# Nanobody variants against the 2'-5' RNA ligase of Lentilactobacillus

Target, 2'-5' RNA ligase: MMRSILIFPKLKNIELIQDVRKEIDPLYPHIRPHISLVFPFDSAAPDHDLIDQLSTTLASFPSFDATFSRVTGDPRSGYIWLAANKGRAEIQSIHDQLYSNPLLAPFKRNDLPYIPHITIGQVQSRKQAQIEISKLQLKGFHCSTRINTVSIERILESDDSDEFYQQKLI

Starting nanobody, numbered sequentially along the chain: QVQLVETGGGLVQPGGSLKLSCAASGSRITFYKMGWYRQAPGKQRELVATMDSVGRTYSEDSVKGRFTISRDNAKNTVYLQMNSLKPEDTAVYYCNADDLRIIGLEYWGQGTQVTVSS

Modelled complex:
């Protein structure tokens, strides 16, 4: 089963992000704007085991404010994203705690640093990525939210996101 | 985990054509940005062409108009149609799958040799 753990932030100006994603994010039709915490993994673990681990890990984790205003990316893969400013340390902490769990630890990647972000595009070349990043930086994106929920999704054979569990923070 | 197997390479005369195939297993090609890269002896691996999950394509200037990337989702296979081949196109051609959800996670085939010579 393909699943992931992520945040679906509530953003007042979400349509500005969605307008960009329509043009340059191939995931636009499959999943709304999100922050990945545990990247997609294939596991036979029952849903209730993942739910119990998520609930235990986050039982005392407080809600927090986050901002996303820096348009950057990974030019190597053509990724374009809004990087976290405020709330970055909290998002990093959730990511690290989740991957310390025995059910999830085997799936942790060691080949790239984790950068908390909201993906807004994936383009086809490094040069194209640099052009799009420069263009989008001129727009002056600033997104603020309060993060109070962490979700588990199943990734369907259609590549669509099926959010089946939500864990509230305190 | 996706596994990629390239076929269709070989020896061809200048001006000739070849069609490369990349059969994928373990995952669906629509979950990835699919690509063809090539590496000539003593050179860096270079991008040739890509197709994203929604079917948008890109080709490098050196092959534009001569090479066409396509796919068959039912066969879970990506193709590179190579026309008007030149000696400069001689290289090992690699299929690549670049994950749409996991930054920097990519899979490579073992490659297929294309040789253009008289």
């Amino acid at each position: 089963m393909m699943r992931s753990i992520l945040i679906f932030p509530k953003l007042k100006n979400i349509e500005l992000i969605q307008d960009v994603r329509k043009e340059i994010d191939p995931l636009y039709p499959h999943i709304r704007p999100h922050i990945s915490l545990v990247f997609p993994f294939d596991s036979a673990a029952p849903d209730h085991d993942l739910i119990d681990q998520l609930s235990t890990t986050l039982a005392s984790f407080p809600s927090f404010d986050a901002t996303f205003s820096r348009v950057t990316g990974d030019p190597r893969s053509g990724y374009i994203w809004l990087a976290a400013n405020k709330g970055r340390a909290e998002i990093q902490s959730i990511h690290d705690q989740l991957y310390s769990n025995p059910l999830l630890a085997p799936f942790k990647r060691n080949d790239l640093p984790y950068i908390p972000h909201i993906t807004i595009g994936q383009v086809q070349s490094r040069k194209q990525a640099q052009i799009e990043i420069s263009k989008l930086q001129l727009k002056g994106f600033h997104c603020s939210t309060r993060i109070n929920t962490v979700s588990i999704e199943r990734i369907l054979e259609s590549d669509d996101s099926d959010e089946f569990y939500q864990q509230k923070l305190i | 985990q996706v596994q990629l197997v390239e076929t269709g390479g070989g020896l061809v005369q200048p001006g000739g054509s070849l069609k490369l195939s990349c059969a994928a297993s373990g995952s669906r090609i629509t979950f990835y940005k699919m690509g063809w890269y090539r590496q000539a002896p003593g050179k860096q691996r270079e991008l040739v062409a890509t197709m994203d999950s929604v079917g948008r394509t890109y080709s490098e200037d050196s092959v534009k108009g001569r090479f066409t990337i396509s796919r068959d989702n039912a066969k879970n296979t990506v193709y590179l149609q190579m026309n008007s081949l030149k000696p400069e196109d001689t290289a090992v051609y690699y299929c690549n799958a670049d994950d749409l959800r996991i930054i920097g996670l990519e899979y490579w085939g073992q490659g297929t040799q294309v040789t253009v010579s008289s």

Nothing was tested at the bench; all structures and effects on binding are computed predictions.

## CDR2 and the core of CDR3

The first variant put arginine in place of the nanobody's Ser53 and tyrosine in place of Arg56, both in CDR2. Ser53 had grazed target Pro26, while Arg56 had hydrogen-bonded to the backbone of target Glu23 and, through its own backbone, to Gln124. The variant was a far poorer predicted binder than the starting design. It could not be placed reliably on the target, so lost bonding at 56 and crowding at 53 were both only possible causes.

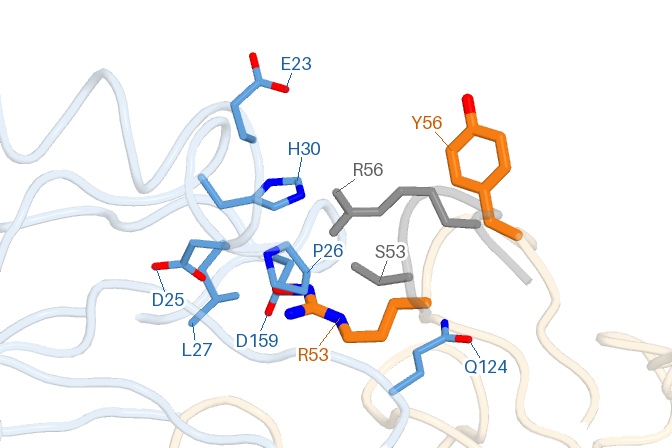
Tyrosine at nanobody position 56 and arginine at 53 near target Glu23, Pro26 and Gln124, with old side chains gray, new ones orange and target residues blue. The close-ups each come from a single predicted structure, whose polar contacts are dashed; only those that persist from model to model count as bonds in the text.

Next came glycine in place of Ser53, beside target Pro26, and tyrosine in place of CDR3 Arg101. That arginine had lain against target Leu27, Pro40 and Ile155, with salt bridges to Glu153 and Asp159 and a backbone bond to Tyr79. The pair was predicted to boost binding, and this variant became the incumbent. Gly53 still only brushed Pro26. Tyr101 kept Leu27, Pro40 and the backbone bond, while nanobody Arg28 and Thr30 took up Asp159. A ring may have suited this largely nonpolar patch, although neither mutation was tried alone.

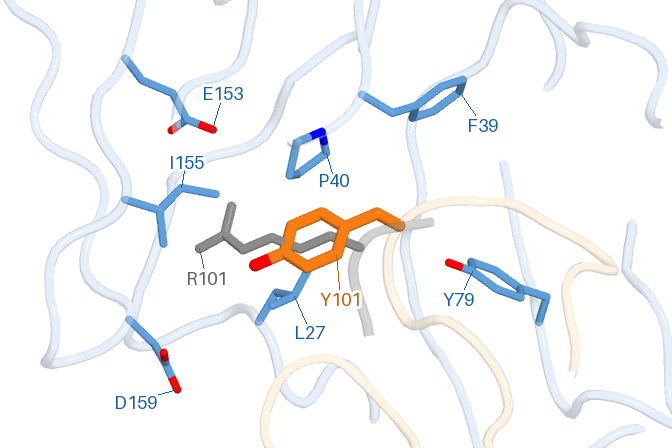
Tyrosine in place of nanobody Arg101, with target Leu27, Pro40, Tyr79 and Asp159.

Leucine in place of CDR1 Arg28 was combined with arginine in place of CDR3 Ile103. Arg28 had bonded to target Asp159 and the Leu156 backbone, and Ile103 had rested on target Tyr79, Trp81 and His117. Predicted binding diminished sharply, and no dependable pose emerged. Removing a salt bridge and putting a charge among aromatic rings could each have been costly.

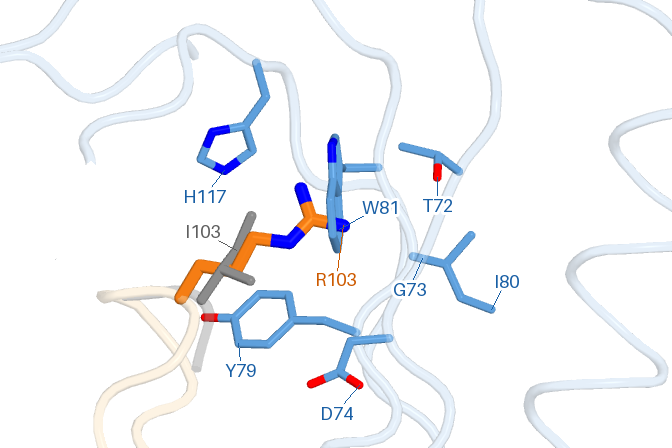
Arginine in place of nanobody Ile103, overlaid on the earlier design's pose, with target Tyr79, Trp81 and His117.

## CDR3 and neighbouring CDR1 residues

Another variant carried threonine in place of Asp98, which had touched target Ser77, and glutamate in place of Leu105, which had leaned on target Arg109 and Leu112. Predicted binding was essentially unchanged, and the incumbent stayed. Thr98 kept the Ser77 contact. Glu105 formed a salt bridge with Arg109 but also came close to target Asp111, so attraction and repulsion may have cancelled.

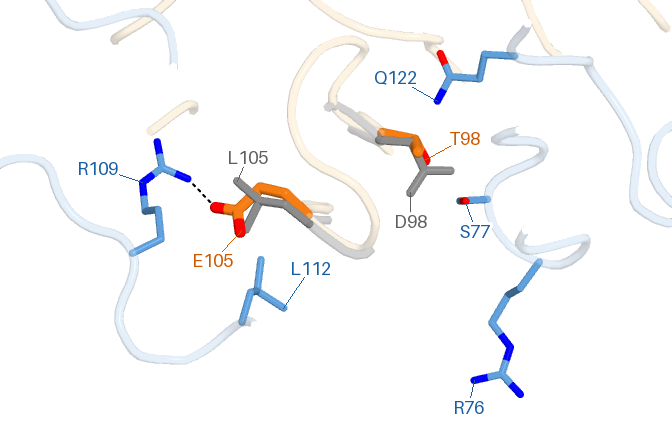
Glutamate at nanobody position 105 and threonine at 98, with target Ser77, Arg109 and Leu112.

Asparagine in place of Asp98, next to target Ser77, was then paired with proline in place of Ile103, on target Tyr79, Trp81 and His117. This was a better predicted binder, and both mutations were carried forward. Asn98 still met Ser77, while Pro103 retained all three partners and added Phe39. Proline packs well against aromatic rings and restricts the backbone, which may have helped, but removal of the charge at 98 could also have contributed.

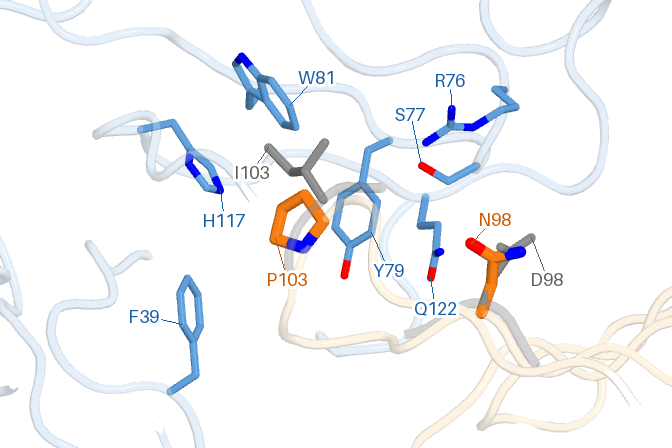
Proline at nanobody position 103 and asparagine at 98, with target Phe39, Ser77, Tyr79 and Trp81.

The following variant had alanine in place of that Pro103 and arginine in place of Lys33, which had hydrogen-bonded to the backbone of target Ser77 and Val123. It was about as good a predicted binder as the incumbent and was not kept. Arg33 preserved both bonds and reached target Gln124, whereas Ala103 touched only Tyr79 and Trp81. Either a small side chain sufficed at 103, or gains elsewhere, including contacts from nanobody Leu100 to target Gln122, offset the loss.

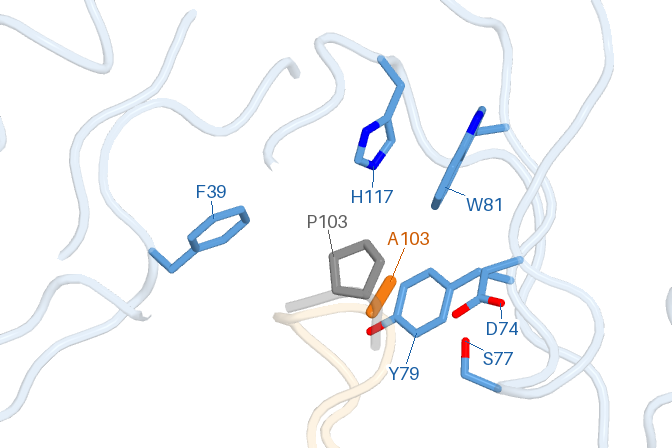
Alanine in place of nanobody Pro103, with target Phe39, Tyr79, Trp81 and His117.

Isoleucine was tried alone in place of Tyr101, which in the incumbent covered target Leu27, Pro40 and Ile155. The mutation was predicted to diminish binding greatly. Ile101 kept Pro40 and the backbone bond to Tyr79, but exchanged Leu27 and Ile155 for Phe39, and its neighbours Leu100 and Pro103 each lost a contact. A side chain branched close to the backbone probably fitted poorly here and fell short of Leu27.

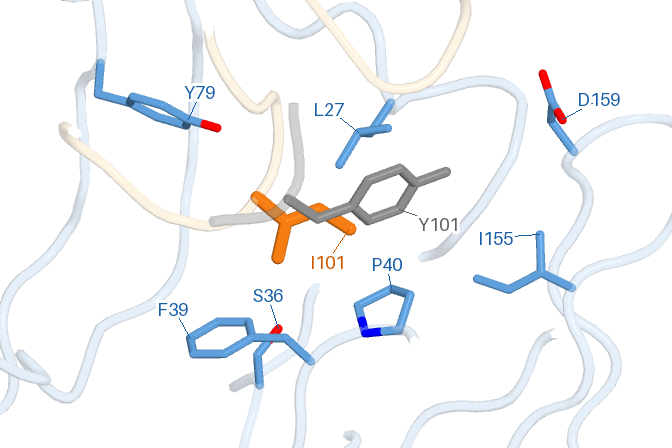
Isoleucine in place of nanobody Tyr101, with target Leu27, Phe39, Pro40 and Ile155.

Arginine in place of Lys33, the partner of the target's Ser77 and Val123 backbone, returned with histidine in place of Asp99, whose backbone had bonded to target Tyr79. The pair left predicted binding about level, and the incumbent stood. Arg33 again kept its bonds and touched Gln124, and His99 maintained the link to Tyr79. Either basic residue could apparently serve at 33, and the main-chain bond at 99 did not require aspartate.

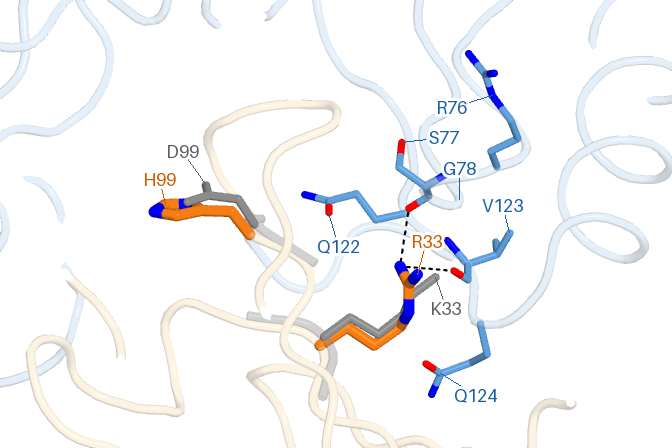
Arginine at nanobody position 33 and histidine at 99, with target Ser77, Val123 and Gln124.

Isoleucine in place of Phe31 was tested with glutamate in place of Asp99. The phenyl ring had sat against target Met2, Ile155 and Asp159, and Asp99 had made its backbone bond to Tyr79. The result was a much poorer predicted binder. Glu99 retained that bond, but Ile31 left Ile155 and only skimmed the other two residues. Lost ring packing was the more visible explanation, though a penalty from the longer acid could not be excluded.

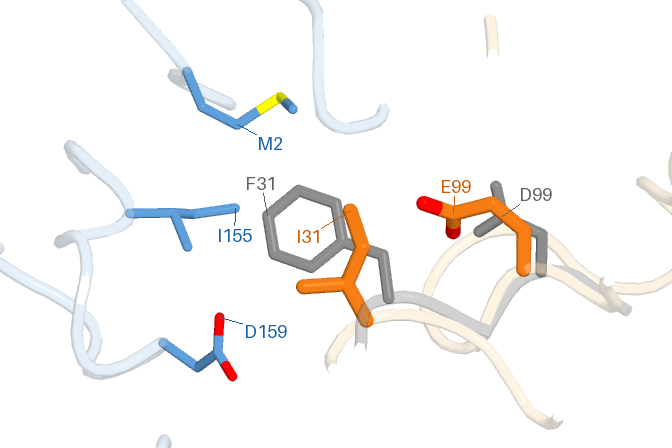
Isoleucine at nanobody position 31 and glutamate at 99, with target Met2, Ile155 and Asp159.

## The CDR1 edge and the start of CDR3

Valine in place of Arg28 altered the residue that had bonded to target Asp159 and the Leu156 backbone. On its own, it was predicted to diminish binding severely. Val28 made no lasting contact, and nanobody Tyr58, Leu100 and Pro103 each lost one. A short, nonpolar side chain presumably could neither reach this acidic edge nor pair with it.

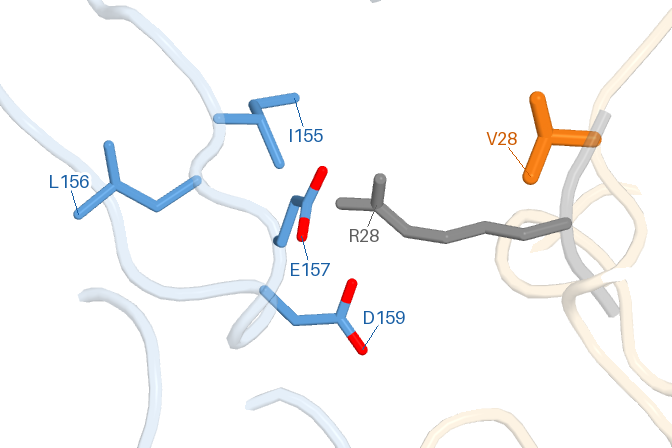
Valine in place of nanobody Arg28, with target Leu156, Glu157 and Asp159.

With valine in place of Asn98, which had touched target Ser77, predicted binding scarcely moved, and asparagine was retained. Val98 made the same contact, as aspartate and threonine had, suggesting that this position needed no particular polar group.

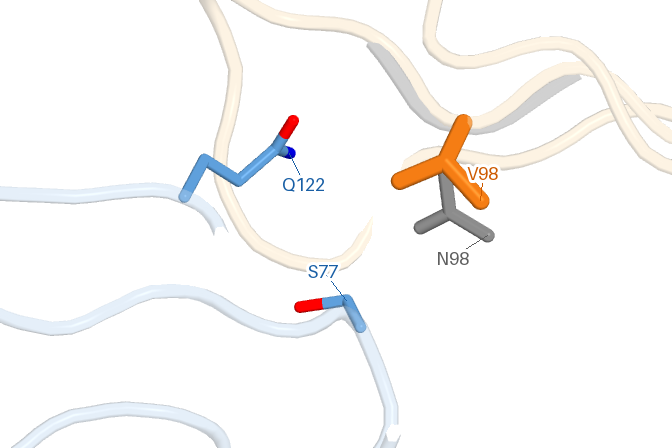
Valine in place of nanobody Asn98, with target Ser77 and Gln122.

Valine in place of Thr30 was combined with tyrosine in place of Leu100. Thr30 had hydrogen-bonded to target Asp159, while Leu100 had contacted target Pro26 and bonded to Tyr79 through its backbone. This variant was a far poorer predicted binder. Val30, lacking a hydroxyl, made no stable contact, and nanobody Arg28 lost its bonds too. Tyr100 kept the Tyr79 bond but lay against Gln122 instead of Pro26. CDR1 appeared to have loosened, though either mutation could have been responsible.

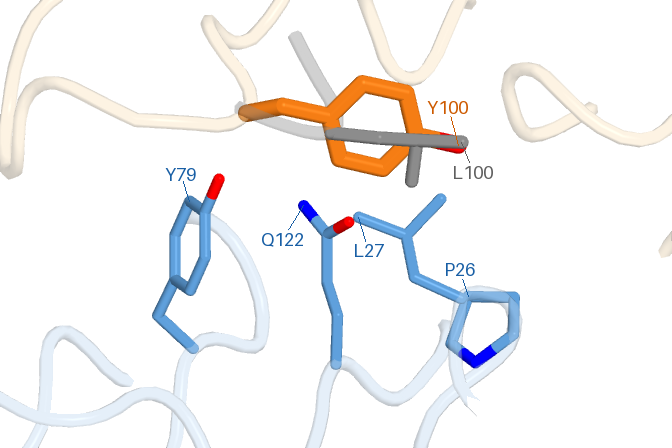
Tyrosine in place of nanobody Leu100, with target Pro26, Leu27, Tyr79 and Gln122.

Serine was introduced alone in place of Asp99, whose backbone had bonded to target Tyr79. It was predicted to boost binding, and the variant became the incumbent. The Ser99 backbone bonded to both Tyr79 and Gln122, and nanobody Tyr58 gained a contact with target Gln128. A small, uncharged side chain may have let the loop settle more favorably, although the contacts showed no direct role for the serine hydroxyl.

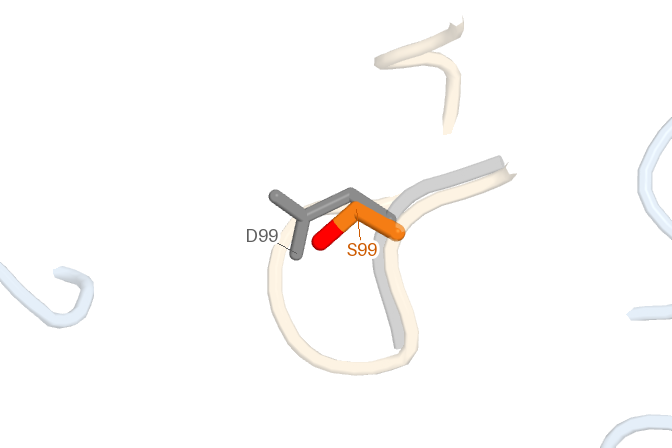
Serine in place of nanobody Asp99, with no target residue near enough to be drawn.

## Residues facing the target's Ile155 to Asp159 segment

Leucine in place of Tyr101, on target Leu27, Pro40 and Ile155, was paired with arginine in place of Lys33, on the target's Ser77 and Val123 backbone. The variant was a comparable predicted binder and did not displace the incumbent. Arg33 behaved as before. Leu101 gave up Ile155 but, unlike isoleucine, held Leu27 as well as Pro40. This suggested that shape mattered more than aromaticity, although Arg33 and Ser99 were also present this time.

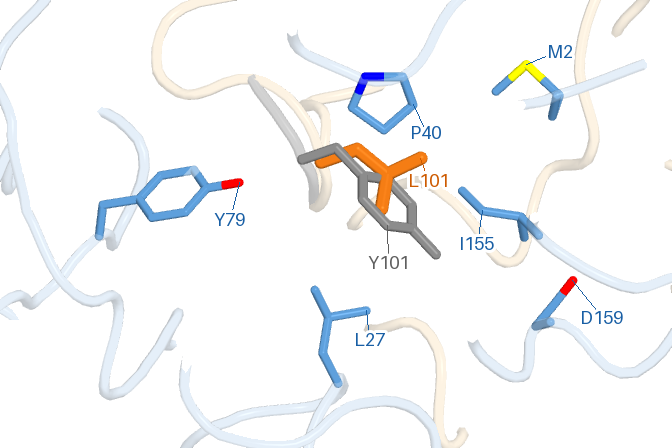
Leucine in place of nanobody Tyr101, with target Leu27, Pro40 and Ile155.

Glycine was put in place of Arg28, which now touched target Glu157 in addition to bonding with Leu156 and Asp159. This gave a poorer predicted binder. Gly28 had no persistent contact, and nanobody Val54 lost target Pro29. As with valine, the loss of the charged anchor was the likely cause.

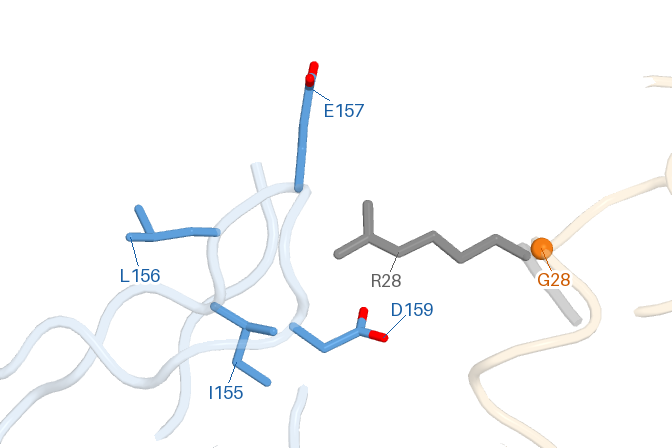
Glycine in place of nanobody Arg28, with target Leu156, Glu157 and Asp159.

Glutamine in place of Arg28 set a neutral amide opposite the same three target residues. It was predicted to diminish binding and was not adopted. Gln28 failed to engage the target steadily, while nanobody Thr30 lost its bond to Asp159 and Phe31 its contact with Ile155. Polarity alone seemed insufficient without arginine's length and positive charge.

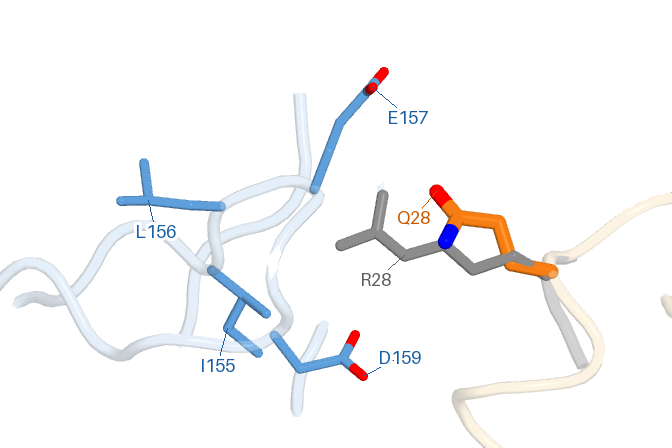
Glutamine in place of nanobody Arg28, with target Leu156, Glu157 and Asp159.

## What the predictions favored

The best design carried Gly53, Asn98, Ser99, Tyr101 and Pro103. It was a far better predicted binder than the starting nanobody, with a confidently modelled interface.

Its sequence: QVQLVETGGGLVQPGGSLKLSCAASGSRITFYKMGWYRQAPGKQRELVATMDGVGRTYSEDSVKGRFTISRDNAKNTVYLQMNSLKPEDTAVYYCNANSLYIPGLEYWGQGTQVTVSS

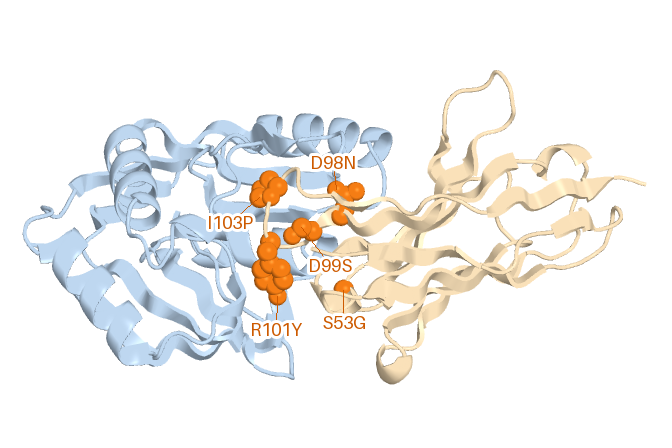
The whole final complex, with the target pale blue, the nanobody pale orange and side chains differing from the start as orange spheres.

In CDR1, the predictions favored arginine at 28 facing target Asp159; valine, glycine and glutamine each diminished predicted binding. A hydroxyl at 30 and a ring at 31 also appeared useful, though both were changed only in pairs. Lysine or arginine at 33 could bond to the target backbone. In CDR2, Arg56 bonded to target Glu23 and Gln124, and the one variant with large residues at 53 and 56 together fared badly.

In CDR3, the backbone of residues 99 to 101 held target Tyr79, with small, neutral serine preferred at 99. Position 101 favored tyrosine, or possibly leucine, reaching target Leu27 and Pro40, and disfavored isoleucine. Position 103 accepted compact nonpolar residues against target Tyr79 and Trp81, while arginine there remained suspect. Position 98 was permissive, and adding a salt bridge from 105, close to a like charge, brought no evident predicted gain.